# Editing an antibody Fv against a Lentilactobacillus DUF4649 domain-containing protein

Target sequence: MLEITYKNGSSLSKISYNSVEDFIANQRLETPDLEDYYEITSVTIDGKELQLSDSTILGLYKQLTA

Starting Fv: VH: QVQLKQSGPGLVQPSQSLSITCTVSGFSLTSYGVHWVRQSPGKGLEWLGVITGNGKIVYNTPFTSRLSINKDNSKSQVFFKMNSLQSNDTAIYYCARLNLGAGRFFQYWGQGTLVTVSA VL: DILLTQSPVILSVSPGERVSFSCRASQSSGVIIHWYQQRTNGSPRLLIKYDKESADGIPSRFSGSGSGTDFTLSINSVESEDIADYYCQQRHNKRYTFGAGTKLELK

Computed backbone of the complex, before any changes:
């Protein structure tokens, strides 16, 4: 379970994916759920916090596909 | 290898329609969208729209009323149609595909189709 | 929509000179810039992605920099094969915009 808390401007939102693979597949769509520039405030994989070197959706995608 | 091949050049009379076919190879149209971009002397590169892998269509706002994009997944063909052409629609029209998703940059381009709208 | 303003319109340089291309975004939030080269009669070619990362196979003389609203493509020593038009591009809110381009020519 990948869980993402993110901001678009001042709005705080949450989204979850059953797996990291589902997130990656979604981000490869022409119209993904999450824009590359959204700021991540928290991300967990199976309840464990994942530390990001770049706290954006793009940063998460690049870290998970590296 | 990824390739996008476009139908040949066109001479179009004012108020007529433009049709271009983009035939793709090296990838499935169900997995990747095909974008359309034109290049004119006055405005440079201009994004026109996309048909996505799952068949969703997004048009750039100025073209919404006169642009139609469709595809045939089994033939690996994307069809571009634009109505009511005027002289300022003279441009090279490209079909293009993104790289691998995030980042949203165009890695693969067709050879371009020169379209001239006569005066 | 995010507008991209490229300057200057034309750069005239001698071989071996360093040259810089400017791309300015109409807002600072949500901007990620990609750079393309287009030679005469060619399709656009990706040079730099994600502001500063070289695309595969791009000579090391090309580099990208910048953040916020101001982005720069640089060639540290211009070669004759670099004569082309150069474009910046971004995506925001499912829409794509390009700058109007900068032409590089030799003196």
């Amino acid at each position: 379970m990948l869980e993402i808390t993110y901001k678009n401007g001042s709005s705080l939102s949450k989204i979850s994916y059953n797996s990291v693979e589902d997130f990656i597949a979604n981000q490869r769509l022409e119209t993904p759920d999450l824009e590359d520039y959204y700021e991540i405030t928290s991300v967990t994989i199976d309840g464990k916090e994942l530390q990001l070197s770049d706290s954006t959706i793009l940063g998460l995608y690049k870290q998970l596909t590296a | 290898q990824v390739q996008l091949k476009q139908s040949g050049p066109g001479l179009v009379q004012p108020s007529q329609s433009l049709s271009i076919t983009c035939t793709v190879s090296g990838f499935s149209l169900t997995s990747y969208g095909v974008h359309w971009v034109r290049q004119s002397p006055g405005k440079g590169l201009e994004w026109l729209g996309v048909i996505t892998g799952n068949g969703k269509i997004v048009y750039n706002t100025p073209f919404t009323s006169r642009l139609s994009i469709n595809k045939d997944n089994s033939k690996s063909q994307v069809f571009f149609k634009m109505n009511s052409l005027q002289s300022n629609d003279t441009a090279i029209y490209y079909c293009a595909r993104l790289n691998l998703g995030a980042g949203r940059f165009f890695q693969y381009w067709g050879q371009g189709t020169l379209v001239t709208v006569s005066a | 929509d995010i507008l991209l303003t490229q300057s200057p319109v034309i750069l005239s340089v001698s071989p071996g000179e360093r040259v810089s291309f400017s791309c300015r975004a109409s807002q600072s939030s949500g901007v990620i810039i990609h750079w393309y080269q287009q030679r005469t009669n060619g399709s656009p070619r990706l040079l730099i992605k994600y502001d500063k990362e070289s695309a595969d196979g791009i000579p090391s003389r090309f580099s990208g920099s910048g953040s916020g609203t101001d982005f720069t493509l640089s060639i540290n020593s211009v070669e004759s094969e670099d004569i082309a038009d150069y474009y910046c591009q971004q995506r925001h809110n499912k829409r794509y915009t390009f700058g109007a381009g900068t032409k590089l020519e030799l003196k």

The site on this DUF4649 protein combined helical residues (Gln27, Arg28, Leu58, Tyr61, Lys62) with loop residues (Leu29 to Pro32 and Glu35 to Tyr37). Antibody residues are marked VH or VL and numbered sequentially along each chain, not by an antibody scheme. Unmarked residues belong to the target. Every structure and binding outcome here was computed, with no affinity measurement behind it.

In the starting model, VH Gly33, VH His35, VH Thr52 and VL Arg91 surrounded target Glu30. VH Arg104 hydrogen-bonded to the nearby backbone, VL Glu53 paired with Lys62, and VL Tyr50 and VL His92 lay against Leu58 and Tyr37, respectively. Each mutant was compared with the parent sequence, meaning the best design up to that point.

## VH p.Leu98Arg with VL p.Arg95Val

Together, these edits gave a predicted gain and became part of the parent sequence. In CDR-H3, VH Leu98 had only grazed target Glu30, whereas the long, positively charged arginine formed a salt bridge with it. VL Tyr96 also gained a hydrogen bond to Glu30, while the VH Gly33 backbone lost its own. VL position 95, in CDR-L3, had no steady target contact before or after. The salt bridge was an attractive explanation, but this mutant could not separate the two edits.

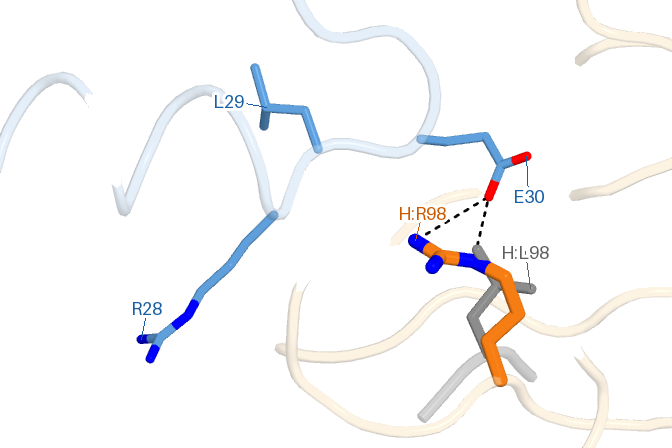
VH p.Leu98Arg beside target Arg28, Leu29 and Glu30, with the old side chain gray, the new one orange and target residues blue. Dashes in these pictures mark polar contacts in a single prediction; the discussion ignores those that don't recur across predictions.

## VL p.Ser29Val with VL p.Gly30Tyr

Predicted binding was essentially unchanged by this CDR-L1 pair, so the parent sequence stayed. VL Tyr30 rested against target Tyr37, which the glycine had scarcely reached, and VL position 29 remained out of steady contact. Elsewhere, VH Arg104 gained a salt bridge to Asp36 and VL Ile32 met Leu58. The extra contacts brought no evident benefit.

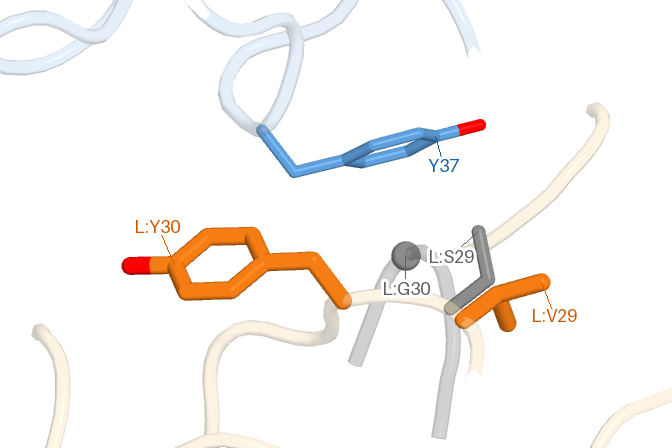
VL p.Ser29Val and VL p.Gly30Tyr with target Tyr37.

## VL p.Arg91Ala

Alanine at this CDR-L3 position produced a predicted loss and was dropped. VL Arg91 had formed salt bridges with target Glu30 and Glu35 and a hydrogen bond to the Glu30 backbone. Alanine made no steady contact, and the VL Tyr96 bond to Glu30 disappeared too, although VH Ala102 gained contact with Gln27. The cost could have come from removing either charge or bulk.

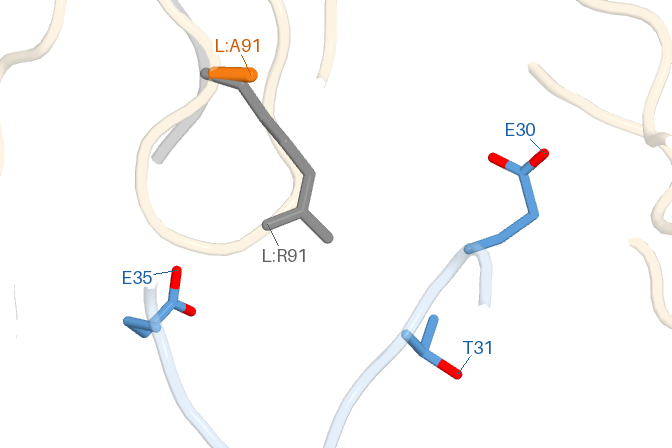
VL p.Arg91Ala near target Glu30, Thr31 and Glu35.

## VL p.Arg91Tyr

Tyrosine at the same position was a predicted gain and was carried forward. It gave up the arginine's salt bridges and backbone bond, only brushing target Glu30 and Glu35, and the VL Tyr96 hydrogen bond was again lost. However, VH Gly33 recovered its backbone bond to Glu30, and VH Ala102 settled against Gln27 and Arg28. Positive charge therefore seemed dispensable here. Perhaps a large side chain supported the surrounding loops in a way alanine could not.

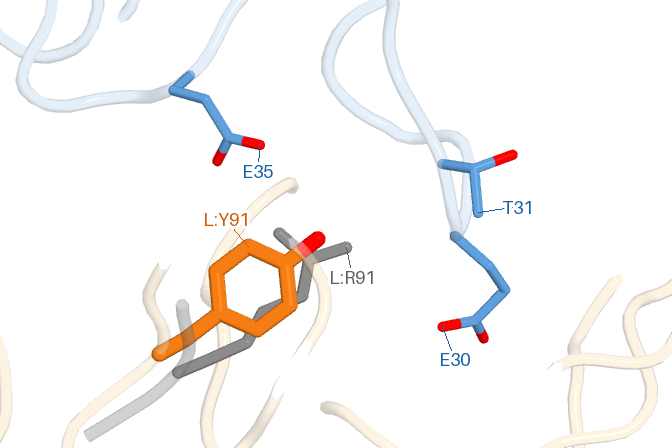
VL p.Arg91Tyr near target Glu30, Thr31 and Glu35.

## VL p.Glu53Ala

A large predicted loss followed this CDR-L2 edit, and it was rejected. VL Glu53 had formed a salt bridge with Lys62 on a target helix, whereas the short, neutral alanine had no steady partner. VH Ala102 also slipped off Arg28. The ion pair probably helped secure this side of the interface.

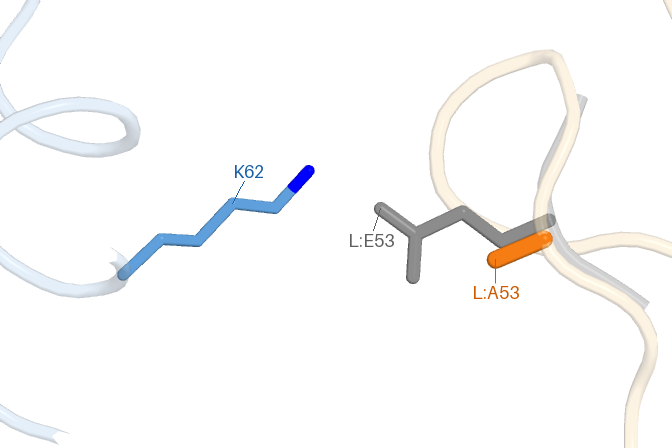
VL p.Glu53Ala opposite target Lys62.

## VL p.Glu53Gln

Glutamine also gave a predicted loss, though a smaller one than alanine, and VL Glu53 stayed. The amide has nearly the shape of glutamate without its charge, and it made only glancing contact with target Lys62. Taken together, the two substitutions suggested that length or polarity helped somewhat, but that the full benefit needed the negative charge.

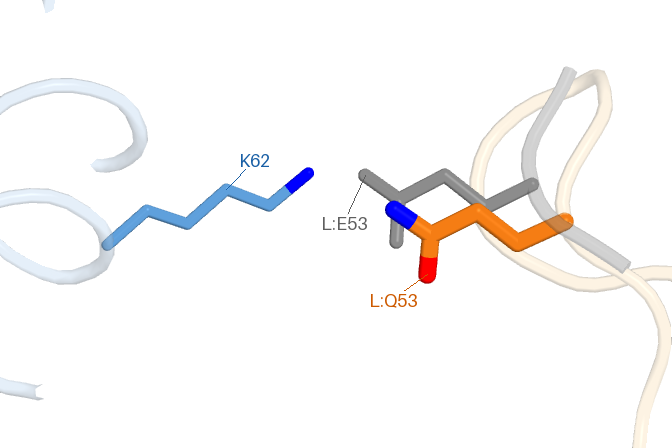
VL p.Glu53Gln opposite target Lys62.

## VH p.Arg98Leu

Restoring the original leucine led to a predicted loss, so the arginine remained. VH Arg98 had lain against target Glu30, paired with its charge and hydrogen-bonded to the Arg28 backbone. Leucine held no steady contact, and the pose shifted, pulling VH His35 and VH Val50 off Glu30. New contacts from VH Gly53 to Glu30, VH Arg104 to Glu35 and VL Ile32 to Asp36 did not compensate. With VL Val95 still present, this mutant showed that the arginine mattered in its own right.

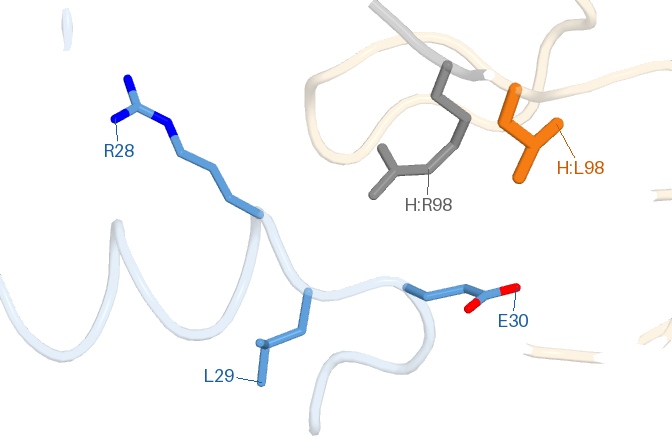
VH p.Arg98Leu beside target Arg28, Leu29 and Glu30.

## VH p.Asn99Glu

This CDR-H3 edit earned a predicted gain and joined the parent sequence. Neither asparagine nor glutamate had a steady target contact, so the contacts did not explain the result. An effect on loop shape or local charge balance was possible.

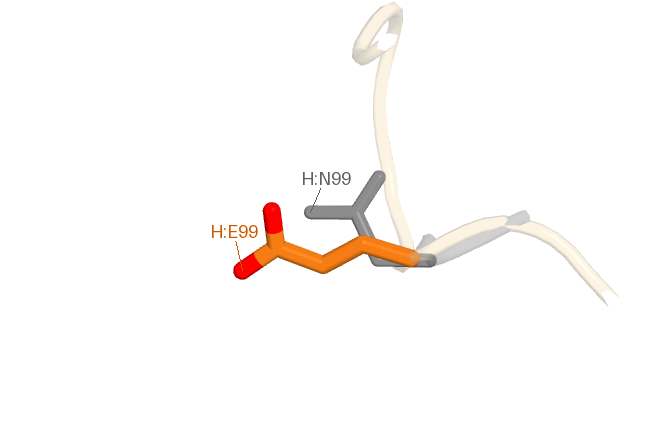
VH p.Asn99Glu, with no target residue close enough to be drawn.

## VH p.Arg104Val

The predicted loss with valine was large, and the mutant was discarded. From CDR-H3, VH Arg104 had hydrogen-bonded to the backbone of target Gln27, Leu29 and Glu30 while resting on Pro32. Arginine suits exposed backbone carbonyls because it reaches far and donates hydrogen bonds in several directions, which valine cannot do.

Valine merely grazed Asp36, and the pose moved. VH His35 and VH Val50 lost their packing on Glu30, and VH Arg98 lost its bond to the Arg28 backbone. Fresh contacts to Arg28, Glu35 and Tyr37 did not make up for this, suggesting that VH Arg104 had anchored the pose.

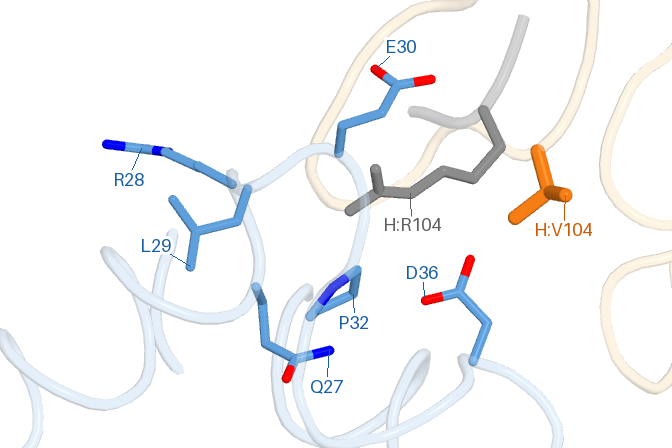
VH p.Arg104Val among target Gln27, Arg28, Leu29, Glu30, Pro32 and Asp36.

## VL p.Tyr96Ser

Serine in this CDR-L3 position caused a large predicted loss and was not kept. VL Tyr96 had only lightly touched target Glu30, and serine made no steady contact. The wider changes were more telling: VH His35 lost its packing on Glu30, VH Ala102 left Gln27, and VH Arg98 switched its backbone bond from Arg28 to Glu30. The aromatic ring may have been bracing the pocket between VH and VL.

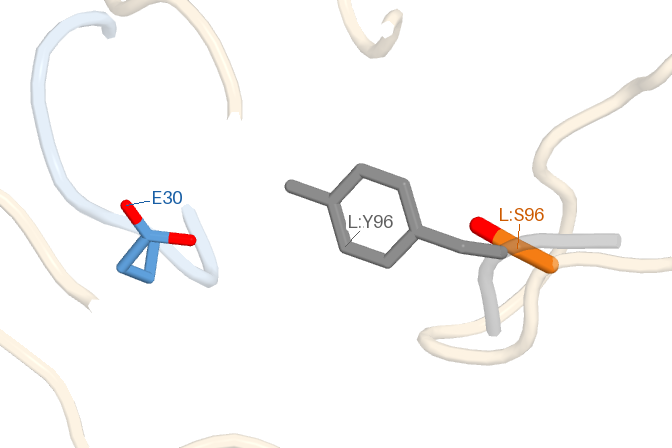
VL p.Tyr96Ser near target Glu30.

## VL p.Lys94Gly

This mutant came out as a predicted loss, leaving the parent sequence as it was. VL Lys94 had skimmed target Thr31 and Glu35, while glycine kept only the faint contact with Glu35. VH Arg98 also stopped packing against Glu30. Glycine may have loosened CDR-L3, or removed a useful positive charge near an acidic target loop.

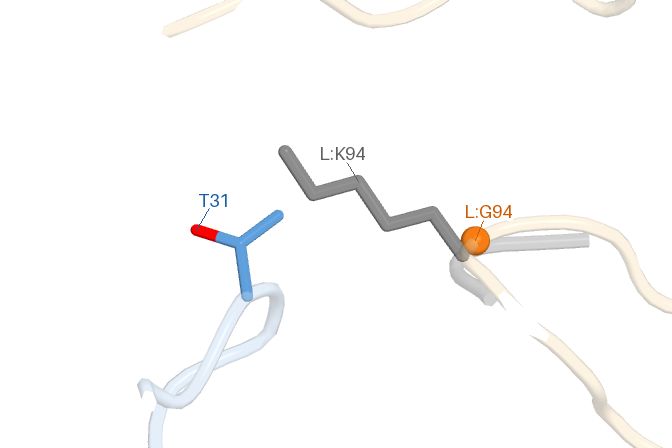
VL p.Lys94Gly near target Thr31.

## VH p.Arg98Asn

Asparagine brought a large predicted loss and was set aside. The mutant could not be placed on the target with confidence, so its contacts could not be interpreted. A short, neutral amide presumably could not replace the arginine's salt bridge and packing with Glu30 or its reach to the Arg28 backbone.

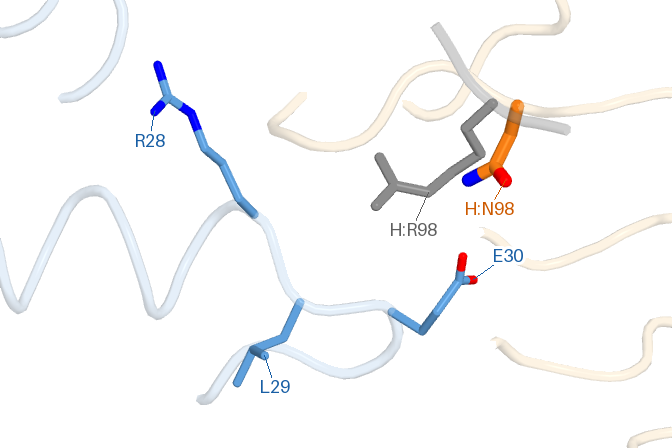
VH p.Arg98Asn with target Arg28, Leu29 and Glu30.

## VH p.Leu100Ser

A predicted gain came from this CDR-H3 edit, which entered the parent sequence. VH Leu100 had no steady target contact, and serine just brushed Arg28, too little to explain the outcome. A small polar residue may simply have suited the loop better than a hydrophobic one with no target surface to cover.

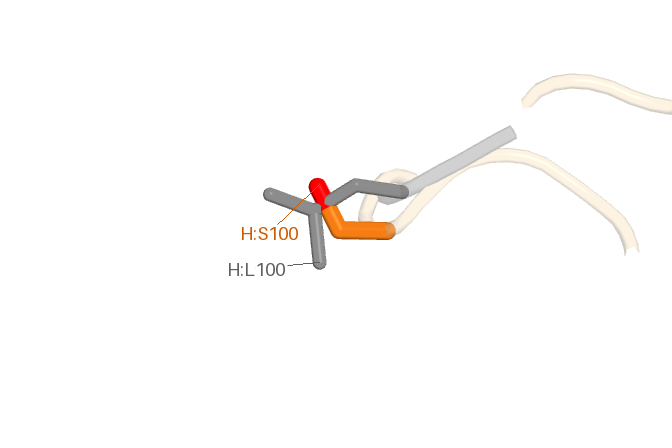
VH p.Leu100Ser, with no target residue near enough to be drawn.

## VH p.Arg98Leu alongside VH Glu99 and VH Ser100

In the updated parent sequence, the return to leucine was a large predicted loss and was again rejected. VH Arg98 by now bonded to the backbone of both target Arg28 and Leu29, besides pairing with and packing on Glu30. Leucine kept only a faint touch on Glu30. The steeper penalty may have reflected the arginine's expanded role.

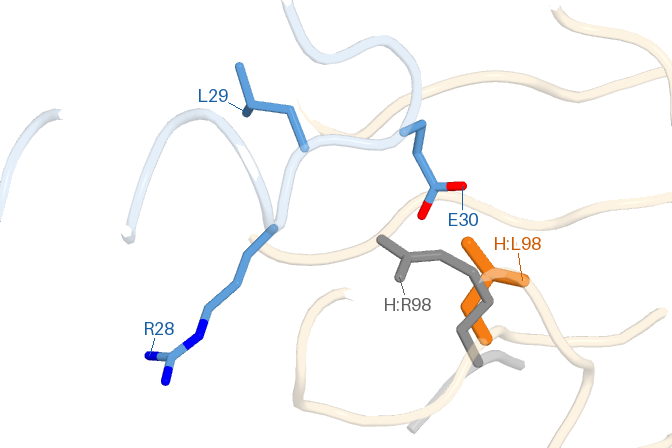
VH p.Arg98Leu in the updated parent sequence, beside target Arg28, Leu29 and Glu30.

## VH p.Arg98His

Histidine showed a large predicted loss, so VH Arg98 was retained. It still packed on target Glu30 and hydrogen-bonded to it, but the salt bridge and the backbone bonds to Arg28 and Leu29 were gone. Also lost were the hydrogen bonds from VH His35 to Glu30 and from VL Asn93 to Tyr37, along with the VH Ala102 contact on Arg28. Shorter and mostly neutral, histidine apparently lacked the necessary reach and charge.

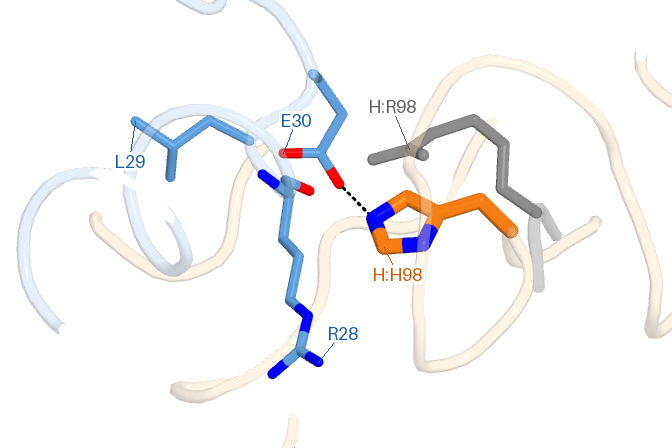
VH p.Arg98His beside target Arg28, Leu29 and Glu30.

## The best design and what the predictions favored

Final Fv: VH: QVQLKQSGPGLVQPSQSLSITCTVSGFSLTSYGVHWVRQSPGKGLEWLGVITGNGKIVYNTPFTSRLSINKDNSKSQVFFKMNSLQSNDTAIYYCARRESGAGRFFQYWGQGTLVTVSA VL: DILLTQSPVILSVSPGERVSFSCRASQSSGVIIHWYQQRTNGSPRLLIKYDKESADGIPSRFSGSGSGTDFTLSINSVESEDIADYYCQQYHNKVYTFGAGTKLELK

The best design carried VH p.Leu98Arg, p.Asn99Glu and p.Leu100Ser, plus VL p.Arg91Tyr and p.Arg95Val. It showed a large predicted gain over the start, with a confidently modelled interface. The contribution of VL Val95 was never isolated.

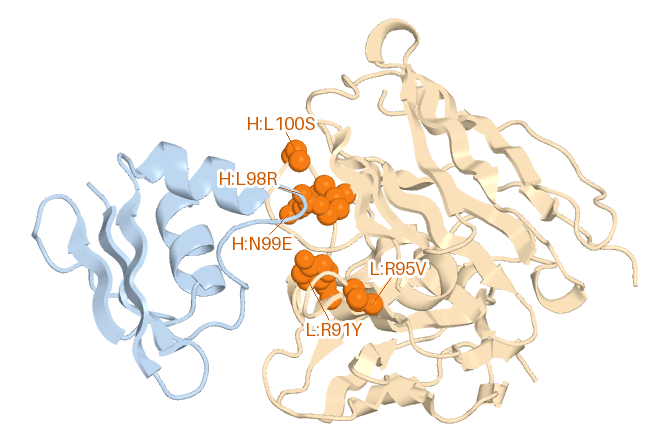
The whole final complex, with the target pale blue, the binder pale orange and side chains that differ from the start as orange spheres.

Above all, the predictions favored enclosing target Glu30 and bonding to the backbone just before it. That called for long, positively charged hydrogen-bond donors, VH Arg98 and VH Arg104, with VH Gly33, His35, Val50 and Thr52 completing the pocket. Target Lys62 was best met by an acid, VL Glu53. Around these anchors, VH Ala102 lay against Gln27, Arg28 and Tyr61, VL Tyr50 covered Leu58 and Lys62, and VL His92 and Asn93 engaged Tyr37.

The models also preferred tyrosine at VL 91 and 96, lysine over glycine at VL 94, and glutamate and serine at VH 99 and 100, despite little direct contact. They argued against shortening or neutralizing the charged anchors, against shrinking the large CDR-L3 side chains, and against assuming that more contacts would mean stronger predicted binding.